Researcher: The target is a BlaI/MecI/CopY family transcriptional regulator from Lactobacillales: MSAEESTKKAQDILSLYNILKEKVIPNLNSVSGIQFLDFIFSAPIFKAEQVSENLKISKRTTYTLLNKLIDKGYLSTDNAQRNKTYYCPQLLSIVQ

The starting binder is a nanobody: QVQLVESGGGLVQAGGSLRLSCAASGFTFNAYSVHWYRQAPGKEREWVAAIGAIDGSTHYADSVKGRFTISRDNAKNTVYLQMNSLKPEDTAVYYCNVQKTESEYYVLNYWGQGTQVTVSA

Modelled complex:
């Protein structure tokens, strides 16, 4: 990967972060919204338990945040019956 | 019964356009986020675009941004992917995927069978 490609990926990641920070997170009605955003960008493939542990919030609050982003199309999840994996497809499309 | 049927695929020359459709039965699409994925032979499935439930926010992979547009027609219970300025690299089977939160702990996740898009040089 060239230096020009790495610079573009970093710019695209920052642009996505700013979009989510400015346009989506305020509508989550949660004081943990920014922490949640930071977590997604540090670990774009994750389990719900990791969110609740890292943000020190309840499982119920965790699933509320996850579900709001799934409904808005920012997150997706797999077909697992239990212990689902969550991911941000747009972020993954940049870093792949 | 829930069914997703993709259509609109075909053979097109580079620079051309196609419009894919994802039609649902057993659902109303406005309650679901809808994603398009694609998979070329021998490659992993790649996310392309999404449209969010209710507010209709749209999201695109950088490789298609500016060329593809996702939209929803609630009257027809159909989501579209308008693909312009097609490149040979866009050749793939395109899949529609829907997700709906059913409860705090449960998300429904359905896939269509796919539609082939082939872009010749």
């Amino acid at each position: 990967m060239s230096a020009e490609e790495s610079t573009k990926k970093a710019q695209d990641i920052l642009s996505l972060y700013n979009i989510l920070k400015e346009k989506v997170i305020p509508n989550l009605n949660s004081v943990s919204g920014i922490q949640f955003l930071d977590f997604i960008f540090s670990a774009p493939i994750f389990k719900a338990e990791q969110v609740s542990e890292n943000l020190k919030i309840s499982k119920r609050t965790t699933y509320t945040l996850l579900n709001k982003l799934i409904d808005k199309g920012y997150l997706s999840t797999d077909n697992a019956q239990r212990n689902k994996t969550y991911y941000c497809p747009q972020l993954l499309s940049i870093v792949q | 019964q829930v069914q997703l049927v993709e259509s609109g695929g075909g053979l097109v020359q580079a620079g051309g356009s196609l419009r894919l459709s994802c039609a649902a039965s057993g659902f109303t699409f406005n309650a679901y986020s809808v994603h398009w994925y694609r998979q070329a032979p021998g490659k992993e499935r790649e996310w392309v675009a999404a449209i969010g439930a209710i507010d209709g926010s749209t999201h695109y992979a950088d490789s298609v941004k500016g060329r593809f547009t996702i939209s929803r027609d609630n009257a027809k219970n159909t989501v579209y992917l308008q693909m312009n300025s097609l490149k040979p690299e866009d050749t793939a089977v395109y899949y529609c995927n829907v997700q709906k939160t059913e409860s705090e702990y449960y998300v429904l996740n359905y896939w269509g069978q796919g539609t082939q898009v082939t872009v010749s040089a």

Where does it sit?

Modeller: Every structure and binding effect here is a prediction, with nothing made or measured. Numbering is sequential along each chain. The site runs from the target's helical Arg60, Tyr63, Asn67 and Ile70 to Lys72 into the loop from Gly73 to Asn79. All three CDRs take part, and framework Trp47 rests on target Pro89 and Gln90.

Researcher: Take G52L with Q99N. Gly52 in CDR2 grazes target Asp71 to Gly73, while Gln99 in CDR3 packs on target Ser76 and hydrogen-bonds to the Thr77 backbone. Is this design likely to be stickier?

Modeller: No, likely less sticky. Asn99 keeps its bond and Leu52 covers target Gly73 and Tyr74, but binder Ser33 and Ala53 lose their hydrogen bonds to the target backbone. Leucine may push them away, though either edit could be responsible.

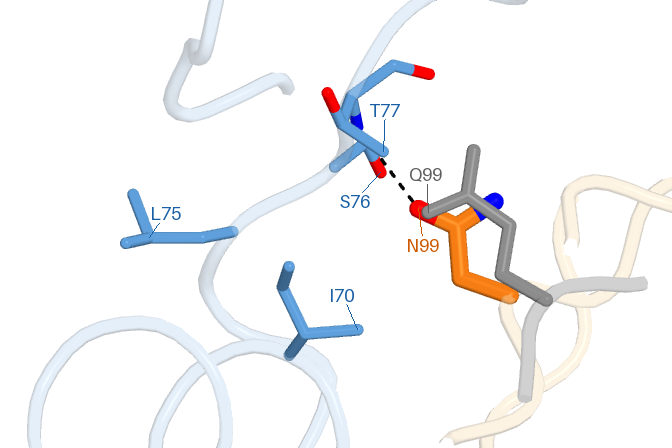
Q99N beside target Ile70, Ser76 and Thr77, with the old side chain gray, the new one orange and the target blue. Each close-up shows one of several predicted models, with close polar atoms joined by dashes; the text follows the consensus of the predictions, so the two can differ.

Researcher: Ser33 in CDR1 hydrogen-bonds to the backbone of target Ile70. Is S33L worse at binding than the current lead, still the starting design?

Modeller: Yes, far worse in the prediction. Leu33 packs on target Ile70 and Gly73 but cannot make the bond, and binder Thr101 and Val107 come off Ile70. Leucine's shape may crowd them out.

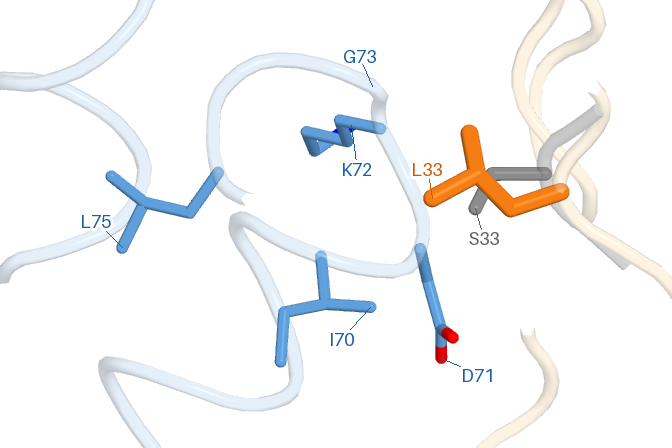
S33L beside target Ile70, Asp71 and Gly73.

Researcher: Ile54 in CDR2 has no steady contact. Thr101 in CDR3 touches target Asn67 and Ile70 and hydrogen-bonds to Asp71. Does I54Y with T101V make the association less stable?

Modeller: No, it is predicted to become more stable, and this becomes the current lead. Val101 packs on target Tyr63 and Ile70, and binder Lys100 gains a salt bridge to Asp71. Tyr54 makes no steady contact. Valine plausibly suits that nonpolar patch, but the two edits share the credit.

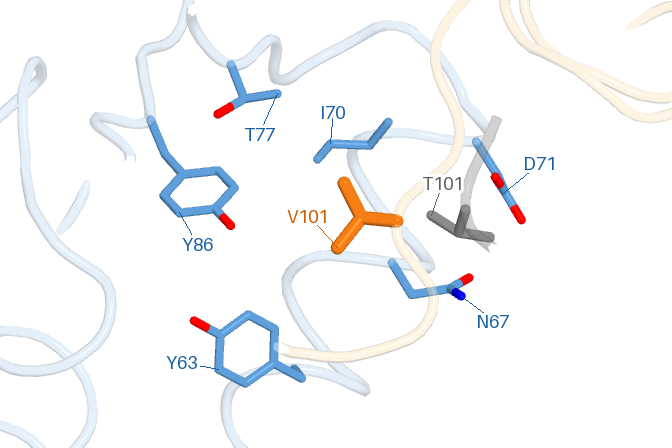
T101V beside target Tyr63, Asn67, Ile70 and Asp71.

Researcher: What is the binding outcome of G52A, Q99N and S103D together? Gly52 skims the target around Lys72, Gln99 bonds to target Ser76 and Thr77, and Ser103 in CDR3 just reaches target Tyr63.

Modeller: A large predicted reduction. No reliable placement of the binder emerges, so contacts cannot tell us which edit is responsible.

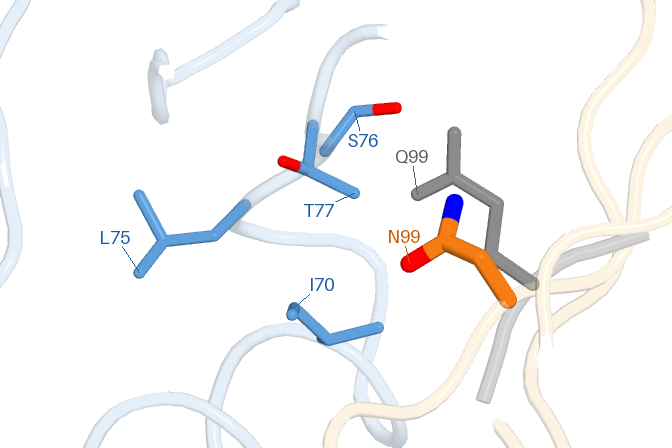
Q99N beside target Ile70, Ser76 and Thr77.

Researcher: Ala50 in CDR2 brushes target Gly73, and Lys100 in CDR3 has its salt bridge to target Asp71. Is A50T with K100N neutral?

Modeller: No, it is expected to be detrimental. Thr50 presses on target Lys72 and Gly73, Asn100 loses the salt bridge, and binder Ser33 loses its bond to Ile70. Both added bulk and lost charge could contribute.

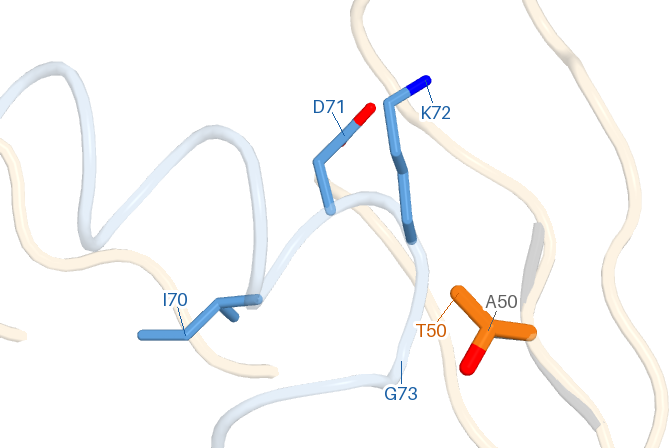
A50T near target Lys72 and Gly73, with the old binder laid onto the new pose.

Researcher: Now pair A50T, again beside target Gly73, with V101L, where valine packs on target Tyr63 and Ile70. Does that improve binding, or is it a liability?

Modeller: It is a predicted liability. Leu101 trades those partners for target Asn67. Thr50 settles on Gly73, while binder His59 loses both that contact and its bond to the Lys72 backbone. Each larger side chain may disturb a close fit.

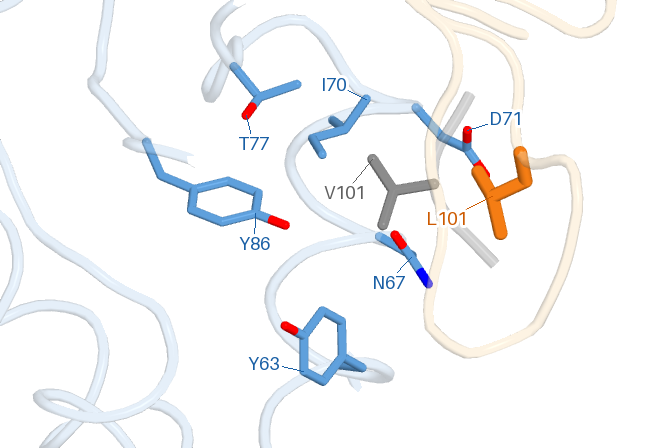
V101L beside target Tyr63, Asn67 and Ile70.

Researcher: Is G52A alone likely to make the binder stickier? The glycine lies lightly against target Asp71 to Gly73.

Modeller: No, likely much less sticky. Ala52 only grazes Asp71. Binder Trp111 loses a bond to target Asn79 and binder Asn109 gains one to Thr77, which hardly explains so large a drop.

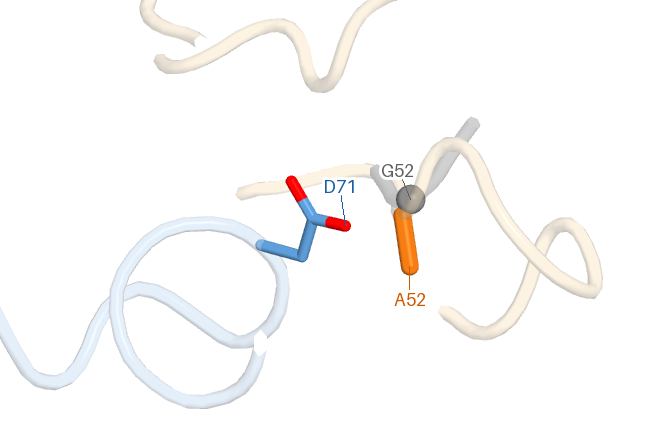
G52A near target Asp71, with the old binder laid onto the new pose.

Researcher: His35 in CDR1 packs on target Gly73. Is H35Q worse than the current lead?

Modeller: No, their predicted binding is comparable, and the lead keeps histidine. Gln35 hydrogen-bonds to target Ser76, which may offset the lost packing.

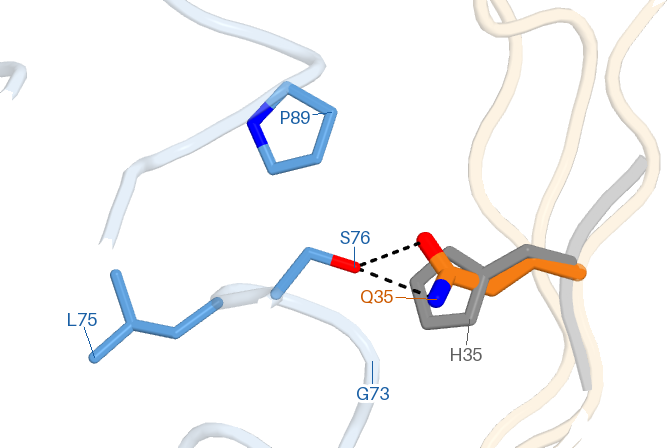
H35Q beside target Gly73 and Ser76.

Researcher: Does A50S, at that light contact with target Gly73, make the association less stable?

Modeller: Yes, less stable in the model. Ser50 still just touches Gly73, but binder Tyr37 and Gln99 lose their bonds to target Ser76. A hydroxyl here may give up water without finding a partner, which would fit the threonine designs too.

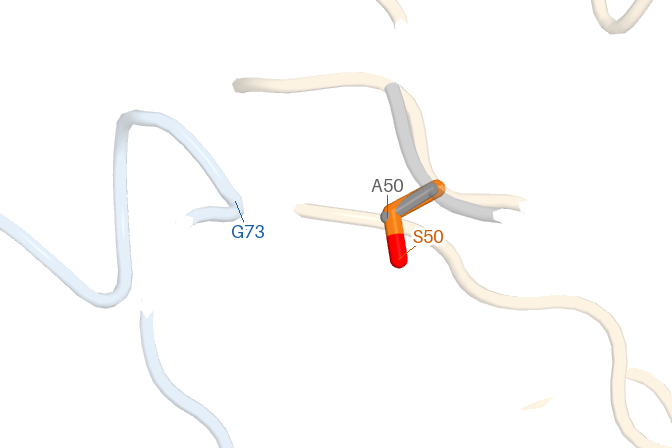
A50S beside target Gly73.

Researcher: Ser33 bonds to the target's Ile70 backbone and packs on Asp71. What is the binding outcome of S33I?

Modeller: No meaningful shift is predicted, so serine stays. Ile33 packs on both residues, apparently making up for the bond. Since leucine fared so badly, albeit in the earlier lead, shape seems to matter more than size.

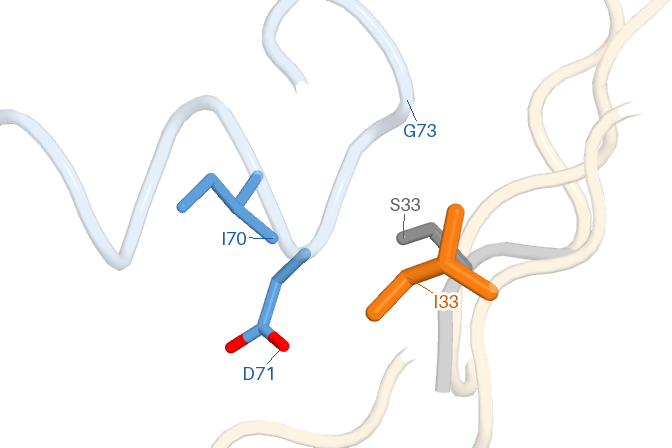
S33I beside target Ile70, Asp71 and Gly73.

Researcher: Consider S33R, G52N and H59W. Ser33 and Gly52 face target Ile70 to Gly73. His59 in CDR2 bonds to the target's Lys72 backbone and covers Gly73 and Tyr74. Is this neutral?

Modeller: No, it is predicted to be highly detrimental. The binder shifts, Arg33 scarcely reaches Gly73, and Asn52 and Trp59 make no steady contact. Together they are probably too bulky for this close approach to the target backbone.

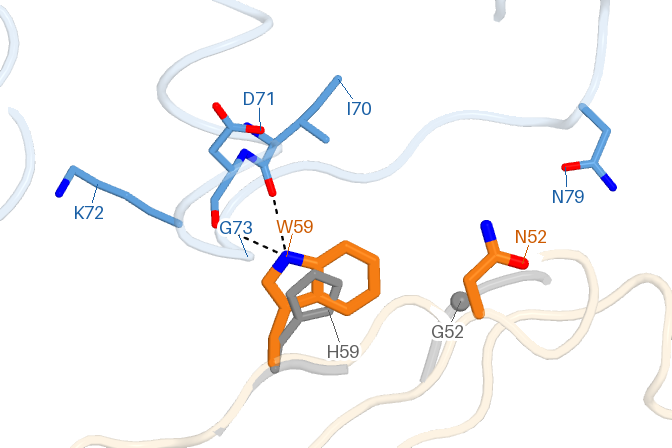
H59W and G52N near target Ile70 to Gly73, with the old binder laid onto the new pose.

Researcher: What about V34A, G52A and S57A? Val34 in CDR1 has no steady contact, Gly52 skims target Asp71 to Gly73, and Ser57 in CDR2 brushes target Lys72 and Tyr74. Improvement or liability?

Modeller: It improves predicted binding and becomes the current lead. Ala52 packs on target Lys72, while Ala34 and Ala57 make no steady contact. Binder His35 and His59 gain bonds to target Ser76 and Tyr74, though Tyr37 loses its bonds. G52A alone did poorly, so trimming the other side chains may let the loops accommodate it.

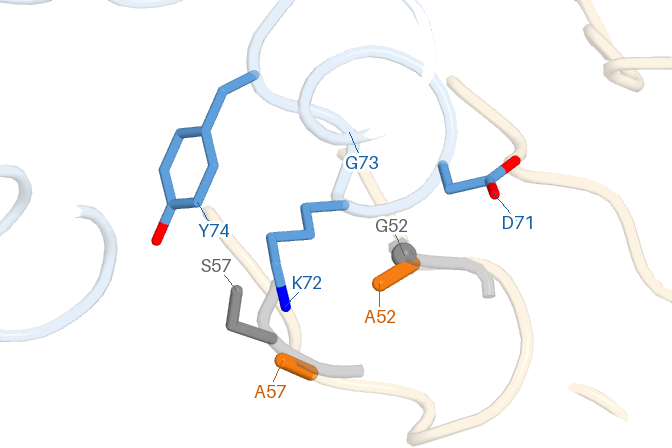
G52A and S57A beside target Asp71 to Tyr74.

Researcher: Ser103 now brushes target Asn67. Is S103T likely to be stickier?

Modeller: No, likely unchanged, and it is not kept. Thr103 makes the same faint contact, so its extra methyl seems to have little to do.

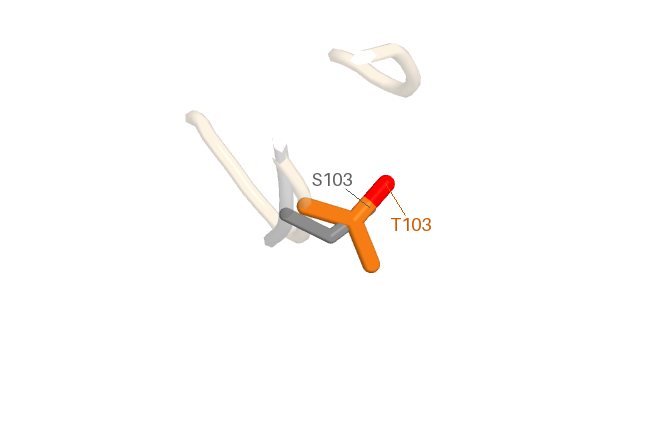
S103T, with no target residue close enough to be drawn.

Researcher: Ala52 packs on target Lys72, His59 holds target Lys72 to Tyr74, and Ser103 grazes target Asn67. Is the A52K, H59R, S103Y design worse than the current lead?

Modeller: Yes, predicted to be far worse. The binder sits differently, and none of the new residues makes steady contact. Long, positive side chains near target Lys72 could both crowd and repel it, though Tyr103 may contribute.

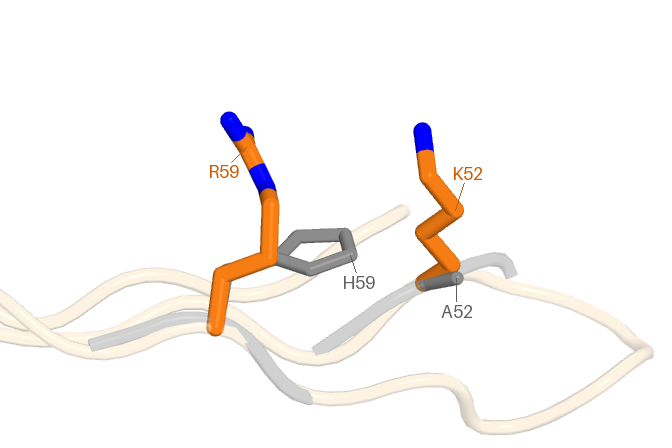
H59R and A52K, with the old binder laid onto the new pose and no target residue close enough to be drawn.

Researcher: Glu104 in CDR3 packs on and salt-bridges target Arg60, and its backbone bonds to Asn67. Does E104D make the association less stable?

Modeller: No, modelled stability is about the same, so glutamate stays. Asp104 loses the packing but keeps both polar links, suggesting that charge matters more than length.

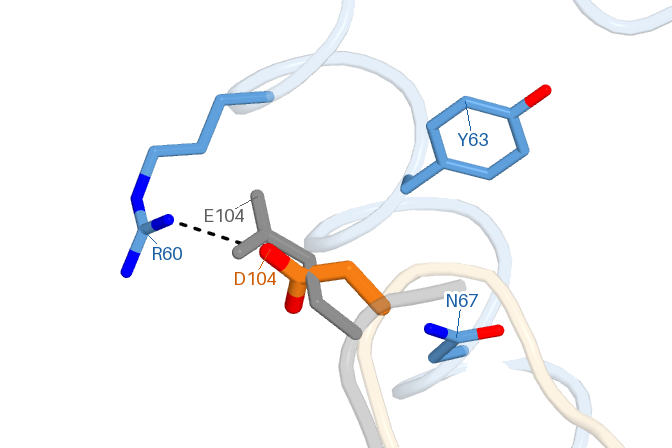
E104D beside target Arg60, Tyr63 and Asn67.

Researcher: Phe29 in CDR1 has no steady target contact. What is the binding outcome of F29D?

Modeller: A predicted improvement, making this the current lead. Asp29 has no steady contact either, although binder Asn109 gains packing on target Asp78. The effect may be indirect, through loop shape or charge; the contacts do not settle it.

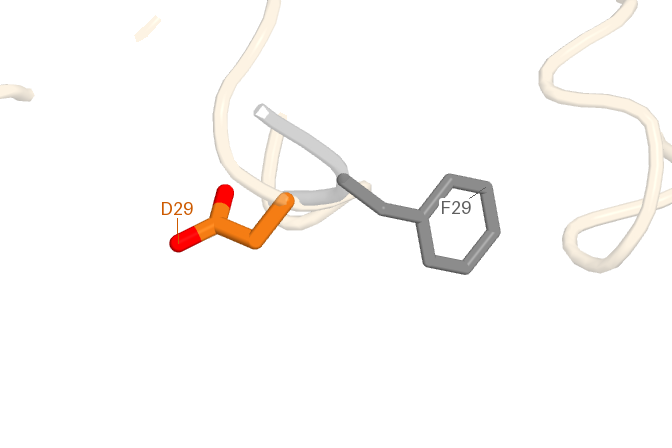
F29D, with no target residue close enough to be drawn.

Researcher: Ser33 bonds to target Ile70, Glu104 pairs with target Arg60, and Val107 in CDR3 packs on target Ile70 and Thr77. Is combining S33Y, E104Y and V107T neutral?

Modeller: No, it is expected to be severely detrimental. The binder has no dependable pose. Crowding at 33, lost charge at 104 and added polarity at 107 are all candidates.

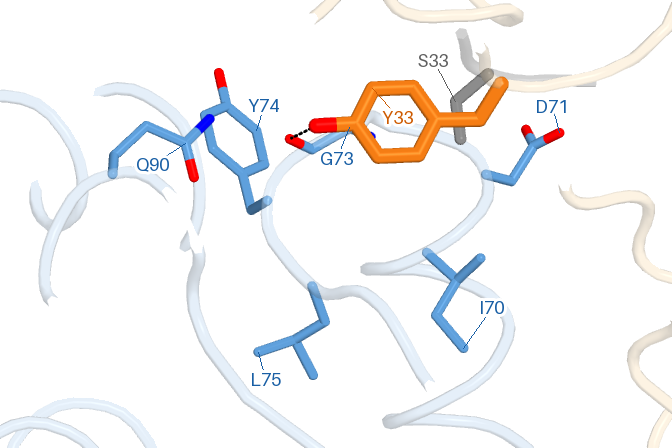
S33Y beside target Ile70, Asp71 and Gly73.

Researcher: Ala50 brushes target Gly73, and Asn109 in CDR3 packs on target Asp78 and hydrogen-bonds to Asn79. Does A50D with N109Y improve binding, or is it a liability?

Modeller: It is a large predicted liability. Asp50 bonds to target Gln90 and Tyr109 lies along target Thr77 to Asn79, but the Asn79 bonds disappear, as do binder His35's bond to Ser76 and His59's to Lys72. The new contacts probably cannot repay those losses and a partly buried charge.

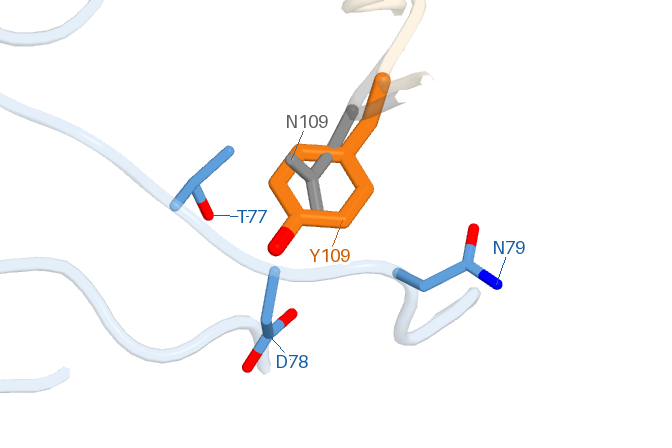
N109Y beside target Thr77, Asp78 and Asn79.

Researcher: Tyr54 now packs on target Asp71, and Ser103 grazes target Asn67. Is Y54L with S103T likely to be stickier?

Modeller: No, likely unchanged, so neither is kept. Leu54 leaves Asp71 and Thr103 stays marginal, suggesting that the tyrosine contact contributes little.

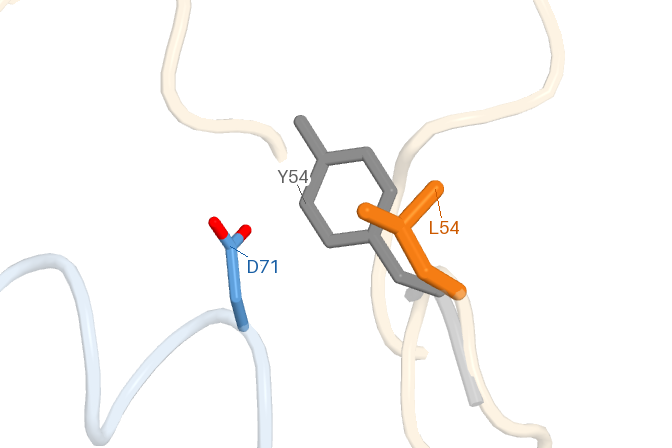
Y54L near target Asp71.

Researcher: Which design is best overall?

Modeller: The one carrying F29D, V34A, G52A, I54Y, S57A and T101V. It has a confidently modelled interface and far better predicted binding than the start: QVQLVESGGGLVQAGGSLRLSCAASGFTDNAYSAHWYRQAPGKEREWVAAIAAYDGATHYADSVKGRFTISRDNAKNTVYLQMNSLKPEDTAVYYCNVQKVESEYYVLNYWGQGTQVTVSA

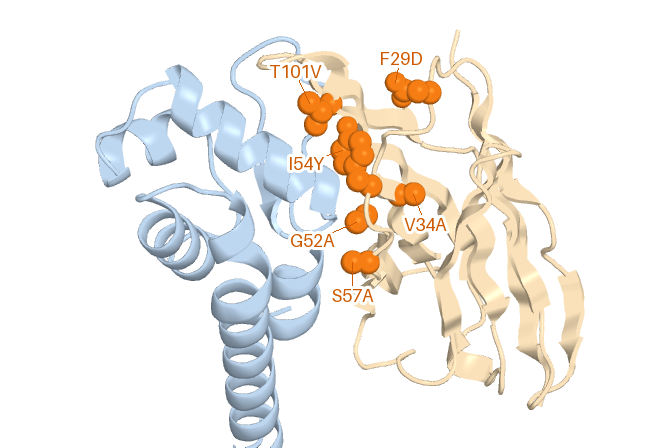
The final complex, with the target pale blue, the binder pale orange and side chains that differ from the start as orange spheres.

Researcher: What does this target want from a binder?

Modeller: The predictions favor a close fit against target Ile70 to Tyr74. On the binder, that means serine or isoleucine at 33, histidine or glutamine at 35, alanine at 50, a small residue at 52, and His59 bonding to the target backbone. Ala52 is favored only alongside Ala34 and Ala57.

In CDR3, the favored designs place valines at 101 and 107 on target Ile70, an acid at 104 against Arg60, and the amides of Gln99 and Asn109 along Ser76 to Asn79. Asp29 helps without steady contact, while 54 and 103 tolerate modest changes.

The predictions argue against leucine at 33, polar side chains at 50 and, on the evidence of combined edits only, bulky or positive replacements at 52 and 59.